The antibody covered a largely helical surface of a transcriptional regulator from Escherichia coli. This surface included the acidic Glu29 and Asp33, a stretch running from Lys44 through His51 to Leu56, and Arg66 and Tyr67 beyond it, with a loop containing Pro24 and Gly25 alongside. Every structure and binding effect described here was computed, and none was measured.

Target sequence: MKEGNSDYREKTLGVDIKSKILIPGCVSESVFDLLIELSSIHSKKIINALHDYLVLGVDRKTACGRYGASISYFSIALGRVFHTNQIVSQLIYHYQS

Starting antibody Fv: VH: EVQLQQSGAELVRPGASVKLSCKASGYTSPGFQEHWVKQTPVHGLEWIGAIRPRYDGKVYNQKFKGKATLTADISSTTAYMELRSLTSEDSAVYFCISLYKDRRADYWGQGTTLTVSS VL: DIVMTQSPSSLAVSAGEKVTLSCKSSQSLLNRFTKRNGLAWYQQKPGLSPTLLIYWASNRYSGVPDRFTGSGSGTDFTLTITSVQAEDLAVYYCKQTLSDMTFGGGTKLEIK

Predicted structure:
């Protein structure tokens, strides 16, 4: 059952359900590059593993193994990317309203 | 539109090394990957590896580790593949491939013929 | 390692006939996140580099004639050419893009 989105705007800063979703394999190259820059992630190993996960849809164990990336550091970085995306989604809502 | 121009045919002796190039034009995002493929009558098309120049990401087919080295120059949008310790088995046509936009399109260079002859 | 097997290795048909080319993979090519099959078909005419015909198993690339149809999912894929024409003389390759690239051995199509 789906509820109205506008009723949640004041409580959740109008977070669009679509903007909460970084589905692995569905992130465009351009969006990925921007999210990496905004999240201040600098490790090339982690960036490449995140790319294969978010852009290509490669599972995280395989993606980390390809580049010698630590799975624990990958998870921390992925969390930062998700958080960045959530904030960007909130900002977009406010600029468009 | 992306276009790939590969370096010209090479005739080299066994034991030498060669560096093949693949220049991309119309390429606006450094985040796309450059792939290399070997074609022979016996084995058909074999993937060698890929490089993602922006973050220096490299992935190799295990069969070609130690044989091929992938590099790129972002400023000139040129990818390179060095093949070392050449033998007659390295004689092939080599293609570069650029993946673009949601991986639903790829662009192939014209191919570079490498002949290794004693 | 994903193994791609194409059949037949070659065939000859008369212009106007329908042909069906098979490509089988040793593992499912269905990406569980995108729900797309990482399978493409290429045409390589003599002396030329391969050109893309079909991506994501069934999506016709821009400019590709309607007579080329890709189908299948998971491990079994087909390329169908209805009413084969003389310019369709080529080797046809399938390629998986689920992880690393792997090509099938190709099918050589000749026109009698």
């Amino acid at each position: 059952m789906k509820e109205g989105n506008s009723d949640y705007r004041e409580k959740t800063l109008g977070v669009d359900i679509k903007s909460k979703i970084l589905i692995p394999g569905c992130v465009s190259e351009s969006v990925f590059d921007l999210l990496i820059e905004l999240s201040s992630i600098h490790s090339k190993k982690i960036i490449n593993a995140l790319h294969d996960y978010l852009v290509l849809g490669v599972d995280r164990k395989t993606a980390c193994g390809r580049y010698g990336a630590s799975i624990s550091y990958f998870s921390i970085a992925l969390g930062r990317v998700f958080h960045t995306n959530q904030i960007v989604s909130q900002l977009i809502y406010h600029y468009q309203s | 539109e992306v276009q790939l121009q590969q370096s010209g045919a090479e005739l080299v002796r066994p034991g030498a090394s060669v560096k093949l190039s693949c220049k991309a034009s119309g390429y606006t995002s450094p985040g796309f990957q450059e792939h290399w493929v070997k074609q022979t009558p016996v084995h058909g098309l074999e993937w060698i590896g890929a490089i993602r120049p922006r973050y220096d990401g490299k992935v190799y087919n295990q069969k070609f580790k130690g044989k091929a080295t992938l590099t790129a120059d972002i400023s000139s949008t040129t990818a390179y593949m060095e093949l070392r310790s050449l033998t007659s088995e390295d004689s092939a046509v080599y293609f570069c491939i650029s993946l673009y936009k949601d991986r639903r399109a790829d662009y192939w260079g014209q191919g570079t013929t490498l002949t290794v002859s004693s | 390692d994903i193994v791609m097997t194409q059949s037949p290795s070659s065939l000859a048909v008369s212009a106007g006939e329908k042909v069906t080319l098979s490509c089988k993979s040793s593992q499912s090519l269905l990406n569980r996140f995108t729900k797309r099959n990482g399978l493409a078909w290429y045409q390589q005419k003599p002396g030329l580099s391969p050109t893309l015909l079909i991506y994501w198993a069934s999506n016709r690339y821009s400019g590709v004639p309607d007579r080329f149809t890709g189908s299948g999912s998971g491990t079994d894929f087909t390329l169908t050419i209805t009413s084969v024409q003389a310019e369709d003389l080529a080797v046809y390759y399938c390629k998986q893009t689920l992880s690393d690239m792997t090509f099938g051995g190709g099918t050589k199509l000749e026109i009698k």

Binder residues carry the prefix H: for the heavy chain or L: for the light chain, and residues without a prefix belong to the target. Numbering runs sequentially along each chain and follows no antibody scheme.

In the starting model, CDR-H2 made many of the contacts. H:Arg52 formed salt bridges with Glu29 and Asp33 and hydrogen-bonded to His51, H:Arg54 also paired with Asp33, H:Tyr55 lay against Ile47, and H:Val59 met Tyr67. Elsewhere, H:Arg103 rested on Leu56, L:Phe33 and L:Thr34 covered Pro24 and Gly25, and L:Asp100 paired with Arg66. This antibody was the first working design, the best so far against which each step was compared.

## Step 1: H:Gly31 and L:Asp100

Should H:G31A and L:D100R be made, the prediction ran, recognition of the target would deteriorate. H:Gly31 had only grazed Glu29, whereas L:Asp100 had formed a salt bridge with Arg66. The variant could not be placed reliably on the target, so its contacts were unknown. Putting arginine opposite Arg66 plausibly turned attraction into repulsion, though the added methyl group at H:31 may have contributed. Both mutations were dropped.

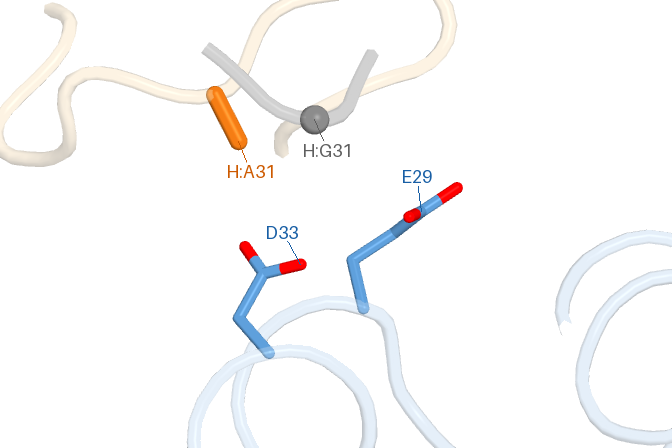
H:G31A near Glu29 and Asp33, with the old side chain gray, the new one orange and the target's residues blue, as in all the close-ups. Here and below, any dashes link polar atoms that lie close in one sampled model; the text counts only contacts that most of the models share.

## Step 2: H:Arg52 and H:Arg103

Predicted affinity following H:R52M and H:R103I turned out far lower. H:Arg52 had engaged Glu29, Asp33 and His51, and H:Arg103 had leaned on Leu56. No trustworthy binding arrangement emerged after the change. Methionine keeps much of arginine's length but cannot form salt bridges and is a poor hydrogen-bond partner, so it probably suited this polar patch badly. The isoleucine's share could not be separated, and neither mutation was kept.

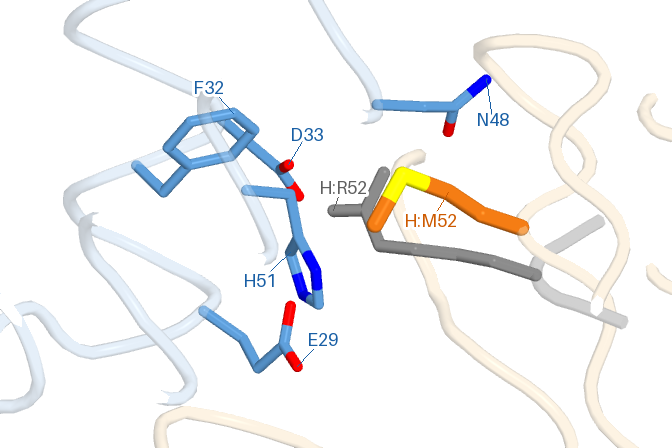
H:R52M among Glu29, Phe32, Asp33, Asn48 and His51.

## Step 3: H:Gly57 and H:Asp102

The pair H:G57Y and H:D102W was predicted to weaken affinity for the target. H:Gly57 had brushed Asn48 and Tyr67, and H:Asp102 had brushed Ser28. With the aromatic rings in place, the antibody's position became uncertain. A light contact does not guarantee spare room, and these bulky side chains may have crowded the interface. The working design stayed as it was.

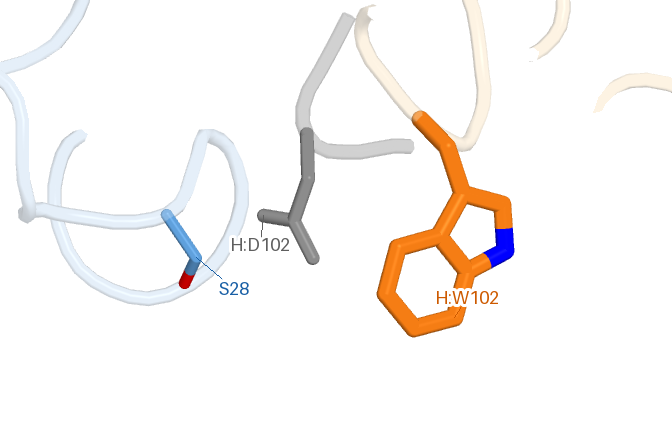
H:D102W beside Ser28, with the variant laid onto the earlier design's pose.

## Step 4: H:Asp102 and L:Phe33

With H:D102E and L:F33G, recognition was expected to continue about unaltered. Glutamate reaches one carbon farther than aspartate, and in CDR-H3 it replaced a faint contact with Ser28 by hydrogen bonds to Ser30, including its backbone. In CDR-L1, glycine gave up the ring's contact with Pro24, and L:Thr34 moved from Gly25 onto that proline. Gains and losses may have cancelled, and the pair was not adopted.

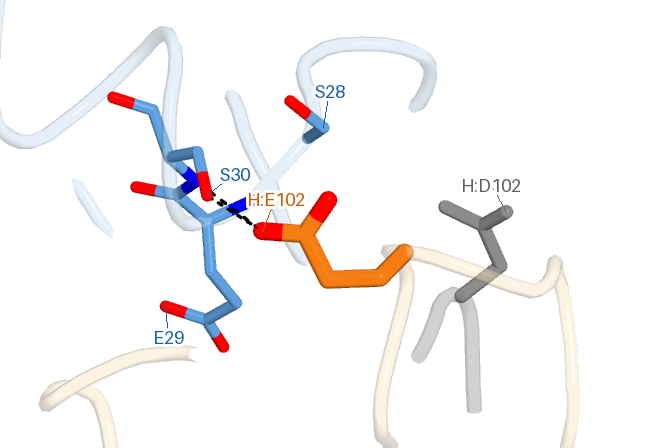
H:D102E near Ser28, Glu29 and Ser30.

## Step 5: H:Arg54 and L:Arg32

Computed affinity after H:R54L and L:R32Y came out lower. H:Arg54 had lain against Asp33 and formed a salt bridge with it, while leucine, shorter and uncharged, hardly reached it. Neither arginine nor tyrosine at L:32 made lasting contact with the target. The lost salt bridge was therefore the likelier cause, and both mutations were discarded.

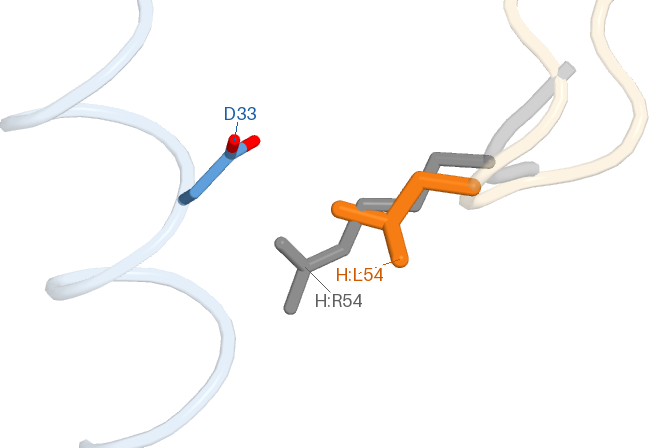
H:R54L opposite Asp33.

## Step 6: H:Arg54 and H:Asp56

Together, H:R54P and H:D56N were predicted to weaken affinity greatly. Proline removed the charge that had paired with Asp33, and asparagine neutralized an aspartate lying loosely by Lys44 and Asn48. The model gave no dependable placement. Proline also restricts the backbone, so CDR-H2 may have lost its shape along with its charge complementarity. Neither mutation went forward.

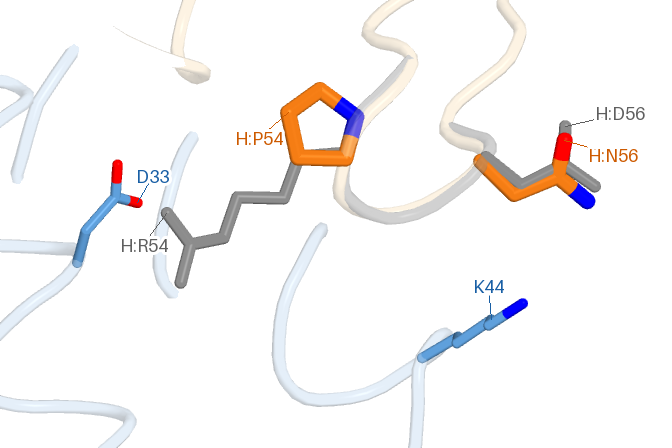
H:D56N and H:R54P near Lys44 and Asp33, with the variant laid onto the earlier design's pose.

## Step 7: H:Phe32, H:Arg54, L:Thr34 and L:Ser99

Were H:F32V, H:R54D, L:T34S and L:S99P made, modelled recognition would deteriorate. H:Phe32 had made no stable contact, L:Thr34 had rested on Gly25, and L:Ser99 had just reached Arg66. The variant's position was unresolved. Aspartate at H:54 would have faced the like-charged Asp33, making it a natural suspect, but the combination prevented firm blame. The whole set was dropped.

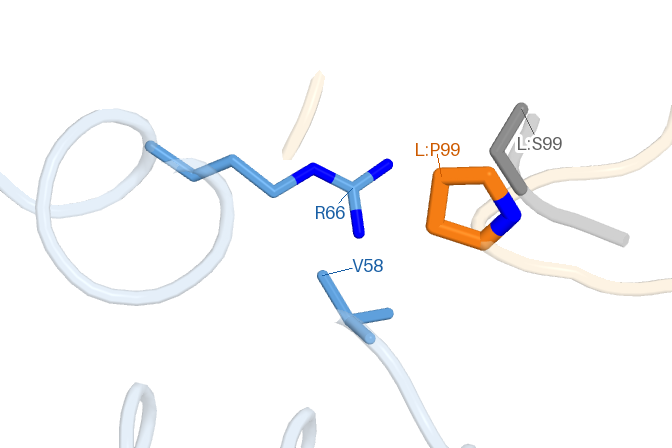
L:S99P near Val58 and Arg66.

## Step 8: H:Gly31 and H:Gly57

Predicted affinity following H:G31E and H:G57N was far lower. The glycines had sat close to the target, H:Gly31 by Glu29 and H:Gly57 by Asn48 and Tyr67, and the variant yielded no reliable complex. Glutamate may have been repelled by Glu29. More generally, glycine fits tight spaces and unusual backbone angles, which could explain why the replacements in steps 1 and 3 also accompanied losses. Both glycines were retained.

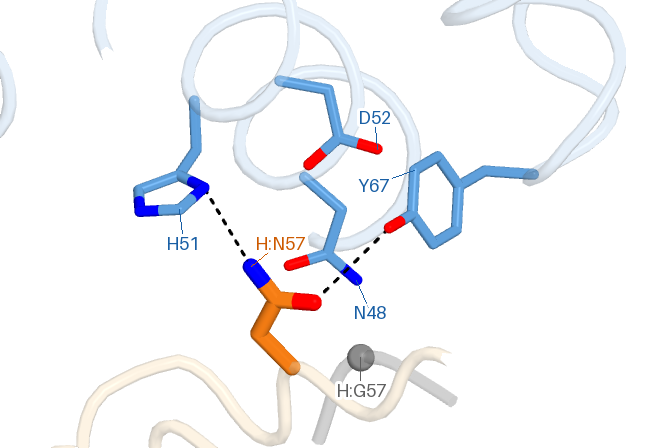
H:G57N near Asn48, His51, Asp52 and Tyr67.

## Step 9: H:Phe32, L:Arg32, L:Phe33 and L:Asp100

The combination H:F32Y, L:R32I, L:F33R and L:D100N was expected to weaken affinity. H:32 and L:32 lacked persistent target contacts both before and after. L:Arg33 preserved the contact with Pro24 and also reached Tyr53, but L:Asn100 only skimmed Arg66, where aspartate had formed a salt bridge. As in step 1, losing that negative charge was a plausible cause. The working design was unchanged.

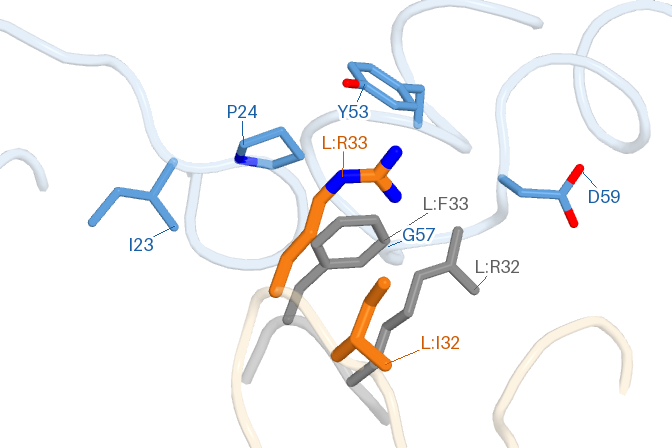
L:F33R and L:R32I near Ile23, Pro24, Tyr53, Gly57 and Asp59.

## Step 10: L:Phe33 and L:Gly38

Should L:F33Y and L:G38Y be made, recognition was predicted to improve. Tyrosine at L:33 kept an aromatic face against Pro24, a favorable partner for a flat ring, and extended the contact to Gly57. L:Tyr38, like the glycine before it, made no steady contact at this stage, though it may have supported nearby loops. H:Arg103 also gained a hydrogen bond to the backbone of Leu56. Both tyrosines entered the working design, with the credit undivided.

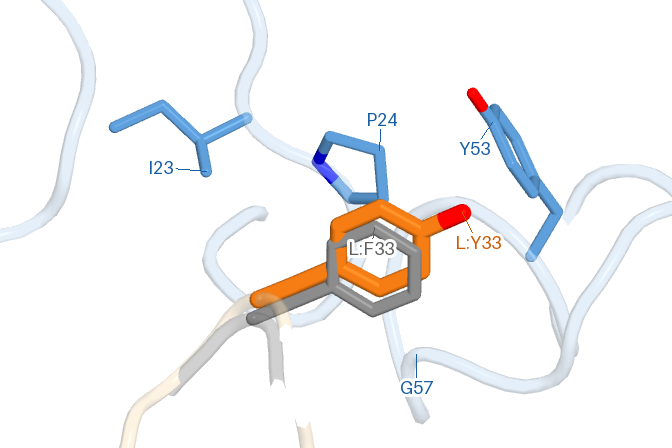
L:F33Y near Ile23, Pro24, Tyr53 and Gly57.

## Step 11: H:Asp56 and L:Tyr33

Modelled affinity after H:D56G and L:Y33I turned out far lower. H:Asp56 had by now settled against Lys44, and glycine left only a glancing contact with Asn48. Isoleucine still met Pro24 but no longer reached Gly57. Since removing the L:33 side chain in step 4 had accompanied little change, the loss of an acid beside Lys44 seemed the stronger explanation, though the backgrounds differed. Both mutations were rejected.

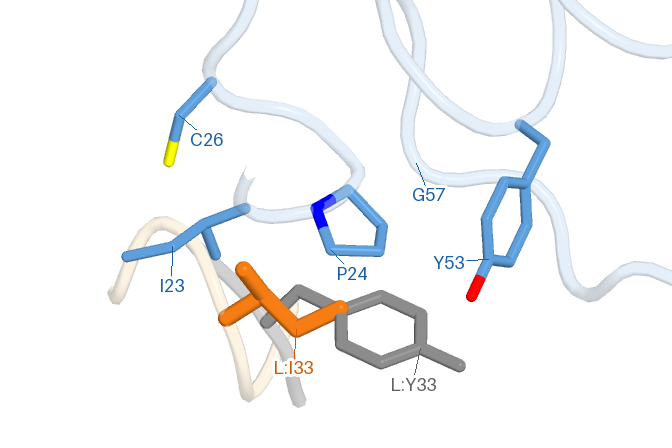
L:Y33I near Ile23, Pro24, Cys26, Tyr53 and Gly57.

## Step 12: H:Arg52 and L:Ser99

H:R52K with L:S99Q was predicted to improve affinity for the target. In the working design, H:Arg52 had retained its contacts with His51 but not its original salt bridges. Lysine kept those contacts, added hydrogen bonds to Tyr67 and the backbone of Asn48, and formed a salt bridge with Asp52. Its compact charged tip apparently fitted among these polar groups.

In CDR-L3, glutamine merely traded a slight contact with Arg66 for one with Thr62. H:Tyr55 also gained contact with the target's Phe32, and L:Tyr33 with Tyr53. The contacts pointed toward the lysine, although it was not tested alone, and both mutations were carried forward.

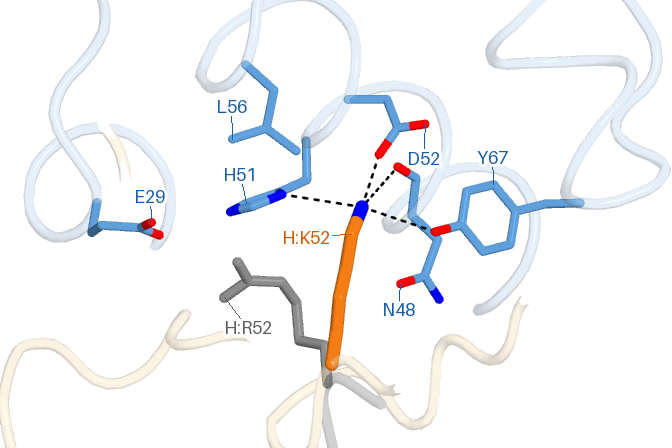
H:R52K among Glu29, Asn48, His51, Asp52, Leu56 and Tyr67.

## Step 13: H:Tyr55, H:Gly57, H:Lys101 and L:Asn31

With H:Y55L, H:G57D, H:K101T and L:N31L, computed recognition deteriorated sharply. H:Tyr55 had nestled against Phe32, Ile47 and His51, hydrogen-bonded to Asp33, and made a backbone hydrogen bond with Asn48. L:Asn31 had bonded to the backbone of the target's Gly57, while H:Gly57 and H:Lys101 had made only light contacts.

The variant had no credible placement. Leucine offers neither tyrosine's ring and hydroxyl nor asparagine's amide, so several interactions probably vanished together, and H:Gly57 was again given a side chain. None of these mutations was kept.

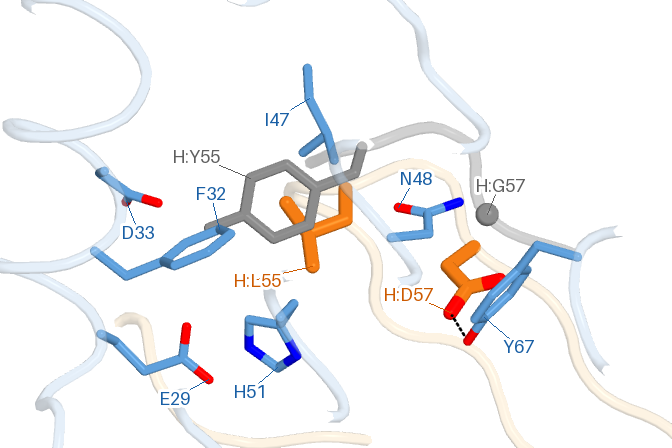
H:Y55L and H:G57D near Glu29, Phe32, Asp33, Ile47, Asn48, His51 and Tyr67.

## Step 14: H:Lys52, H:Lys101, L:Thr34 and L:Met101

Predicted affinity following H:K52R, H:K101V, L:T34N and L:M101S turned out higher. The antibody shifted on the target, and the restored arginine kept only the His51 contacts. H:Val101 pressed against Glu29, where lysine had skimmed Ser28, Glu29 and Leu56. L:Asn34 exchanged threonine's contact with Gly25 for one with Cys26 and hydrogen-bonded to the backbone of Pro24, a task well suited to an amide. L:101 stayed out of steady contact.

H:Asp102 drew against Ser28 and Glu29 and bonded to the latter's backbone. Meanwhile, H:Tyr55 lost its Phe32 contact and Asp33 hydrogen bond, and H:Arg103 lost its bond to Leu56. This mixed exchange did not clearly explain the gain. All four mutations joined the working design.

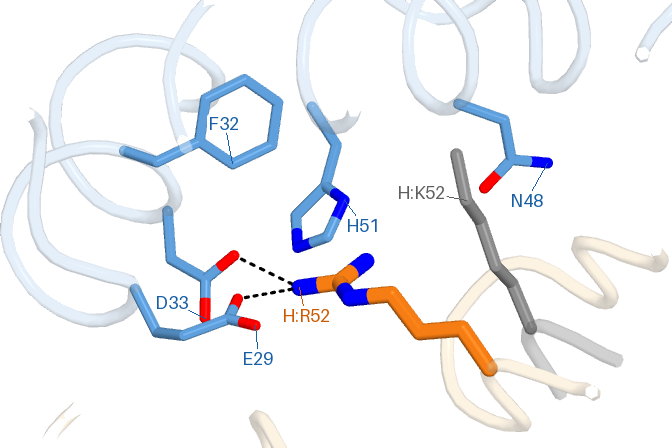
H:K52R near Glu29, Phe32, Asp33, Asn48 and His51, with the old binder laid onto the new pose.

## Step 15: H:Phe32 and H:Arg52

H:F32V together with H:R52N was expected to improve affinity. The antibody shifted again, and H:Val32 lay against Glu29 and His51, whereas phenylalanine had made no stable contact. H:Asn52 gave up arginine's hydrogen bond to His51 and only brushed that residue and Asn48.

H:Gln33 gained a hydrogen bond to Asp52, and H:Tyr55 recovered its interactions with Phe32 and Asp33, while H:Asp102 lost hydrogen bonds to Ser30 and L:Tyr33 left Tyr53. The smaller side chains may have let their neighbors seat better. Valine had also appeared in the losing set of step 7, so any benefit depended on its company. Both mutations were kept.

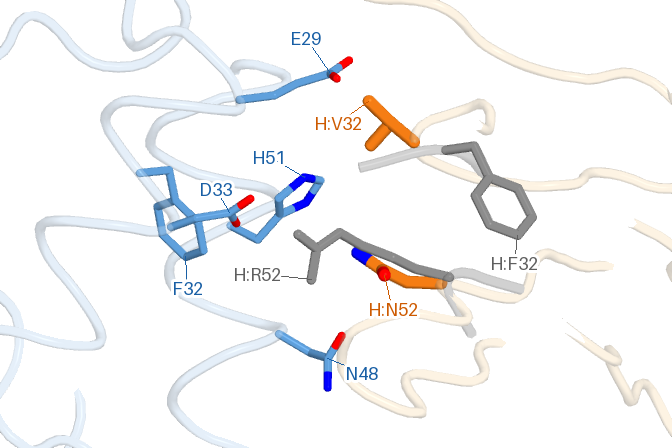
H:R52N and H:F32V near Glu29, Phe32, Asp33, Asn48 and His51.

## The resulting design

Step 15 gave the best design overall, with a confidently modelled interface and far better predicted binding than the start. It carried H:F32V, H:R52N, H:K101V, L:F33Y, L:T34N, L:G38Y, L:S99Q and L:M101S.

Final antibody Fv: VH: EVQLQQSGAELVRPGASVKLSCKASGYTSPGVQEHWVKQTPVHGLEWIGAINPRYDGKVYNQKFKGKATLTADISSTTAYMELRSLTSEDSAVYFCISLYVDRRADYWGQGTTLTVSS VL: DIVMTQSPSSLAVSAGEKVTLSCKSSQSLLNRYNKRNYLAWYQQKPGLSPTLLIYWASNRYSGVPDRFTGSGSGTDFTLTITSVQAEDLAVYYCKQTLQDSTFGGGTKLEIK

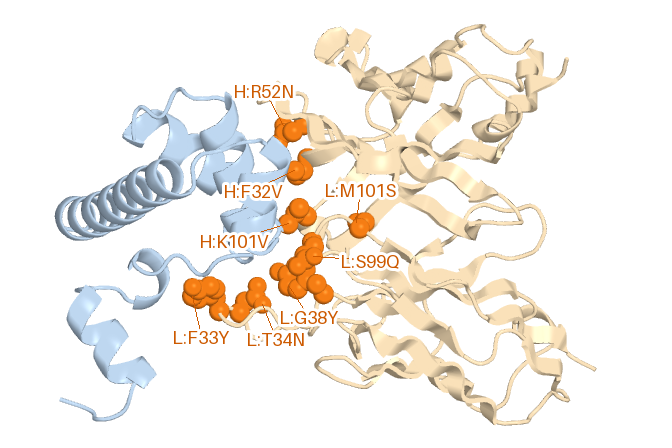
The whole final complex, with the target pale blue, the binder pale orange and the side chains that differ from the start as orange spheres.

## What the target wanted

The predictions favored complementary charges: arginine at H:54 for Asp33, aspartate at H:56 for Lys44, and aspartate at L:100 for Arg66. They also favored tyrosine at H:55, whose ring covered Phe32 and Ile47 while its hydroxyl could reach Asp33. Compact valines supplied close contacts, H:32 with Glu29 and His51, H:59 with Arg66 and Tyr67, and H:101 with Val55. At H:52, improved designs carried lysine, arginine or asparagine, suggesting that a polar residue suited the site and a positive charge was optional.

On the light chain, the favored design paired rings with hydrogen bonds to the target's backbone. L:Tyr33 covered Pro24, and L:Tyr38 ultimately lay on Leu56 and Gly57 and bonded to the Leu56 backbone. L:Asn31, L:Asn34 and L:Arg36 bonded to the backbones of Gly57, Pro24 and Gly25, respectively. Asp59 was engaged by L:Gln99 and, backbone to backbone, by L:Leu98.

The predictions argued against neutralizing or reversing the paired charges, putting proline at H:54, shrinking H:Tyr55, or adding side chains at H:Gly31 and H:Gly57. They also suggested caution with acids near Glu29, where H:Asp102 remained a possible source of repulsion. Because every step combined mutations, these preferences were inferences from computed patterns, and none was established for a single residue alone.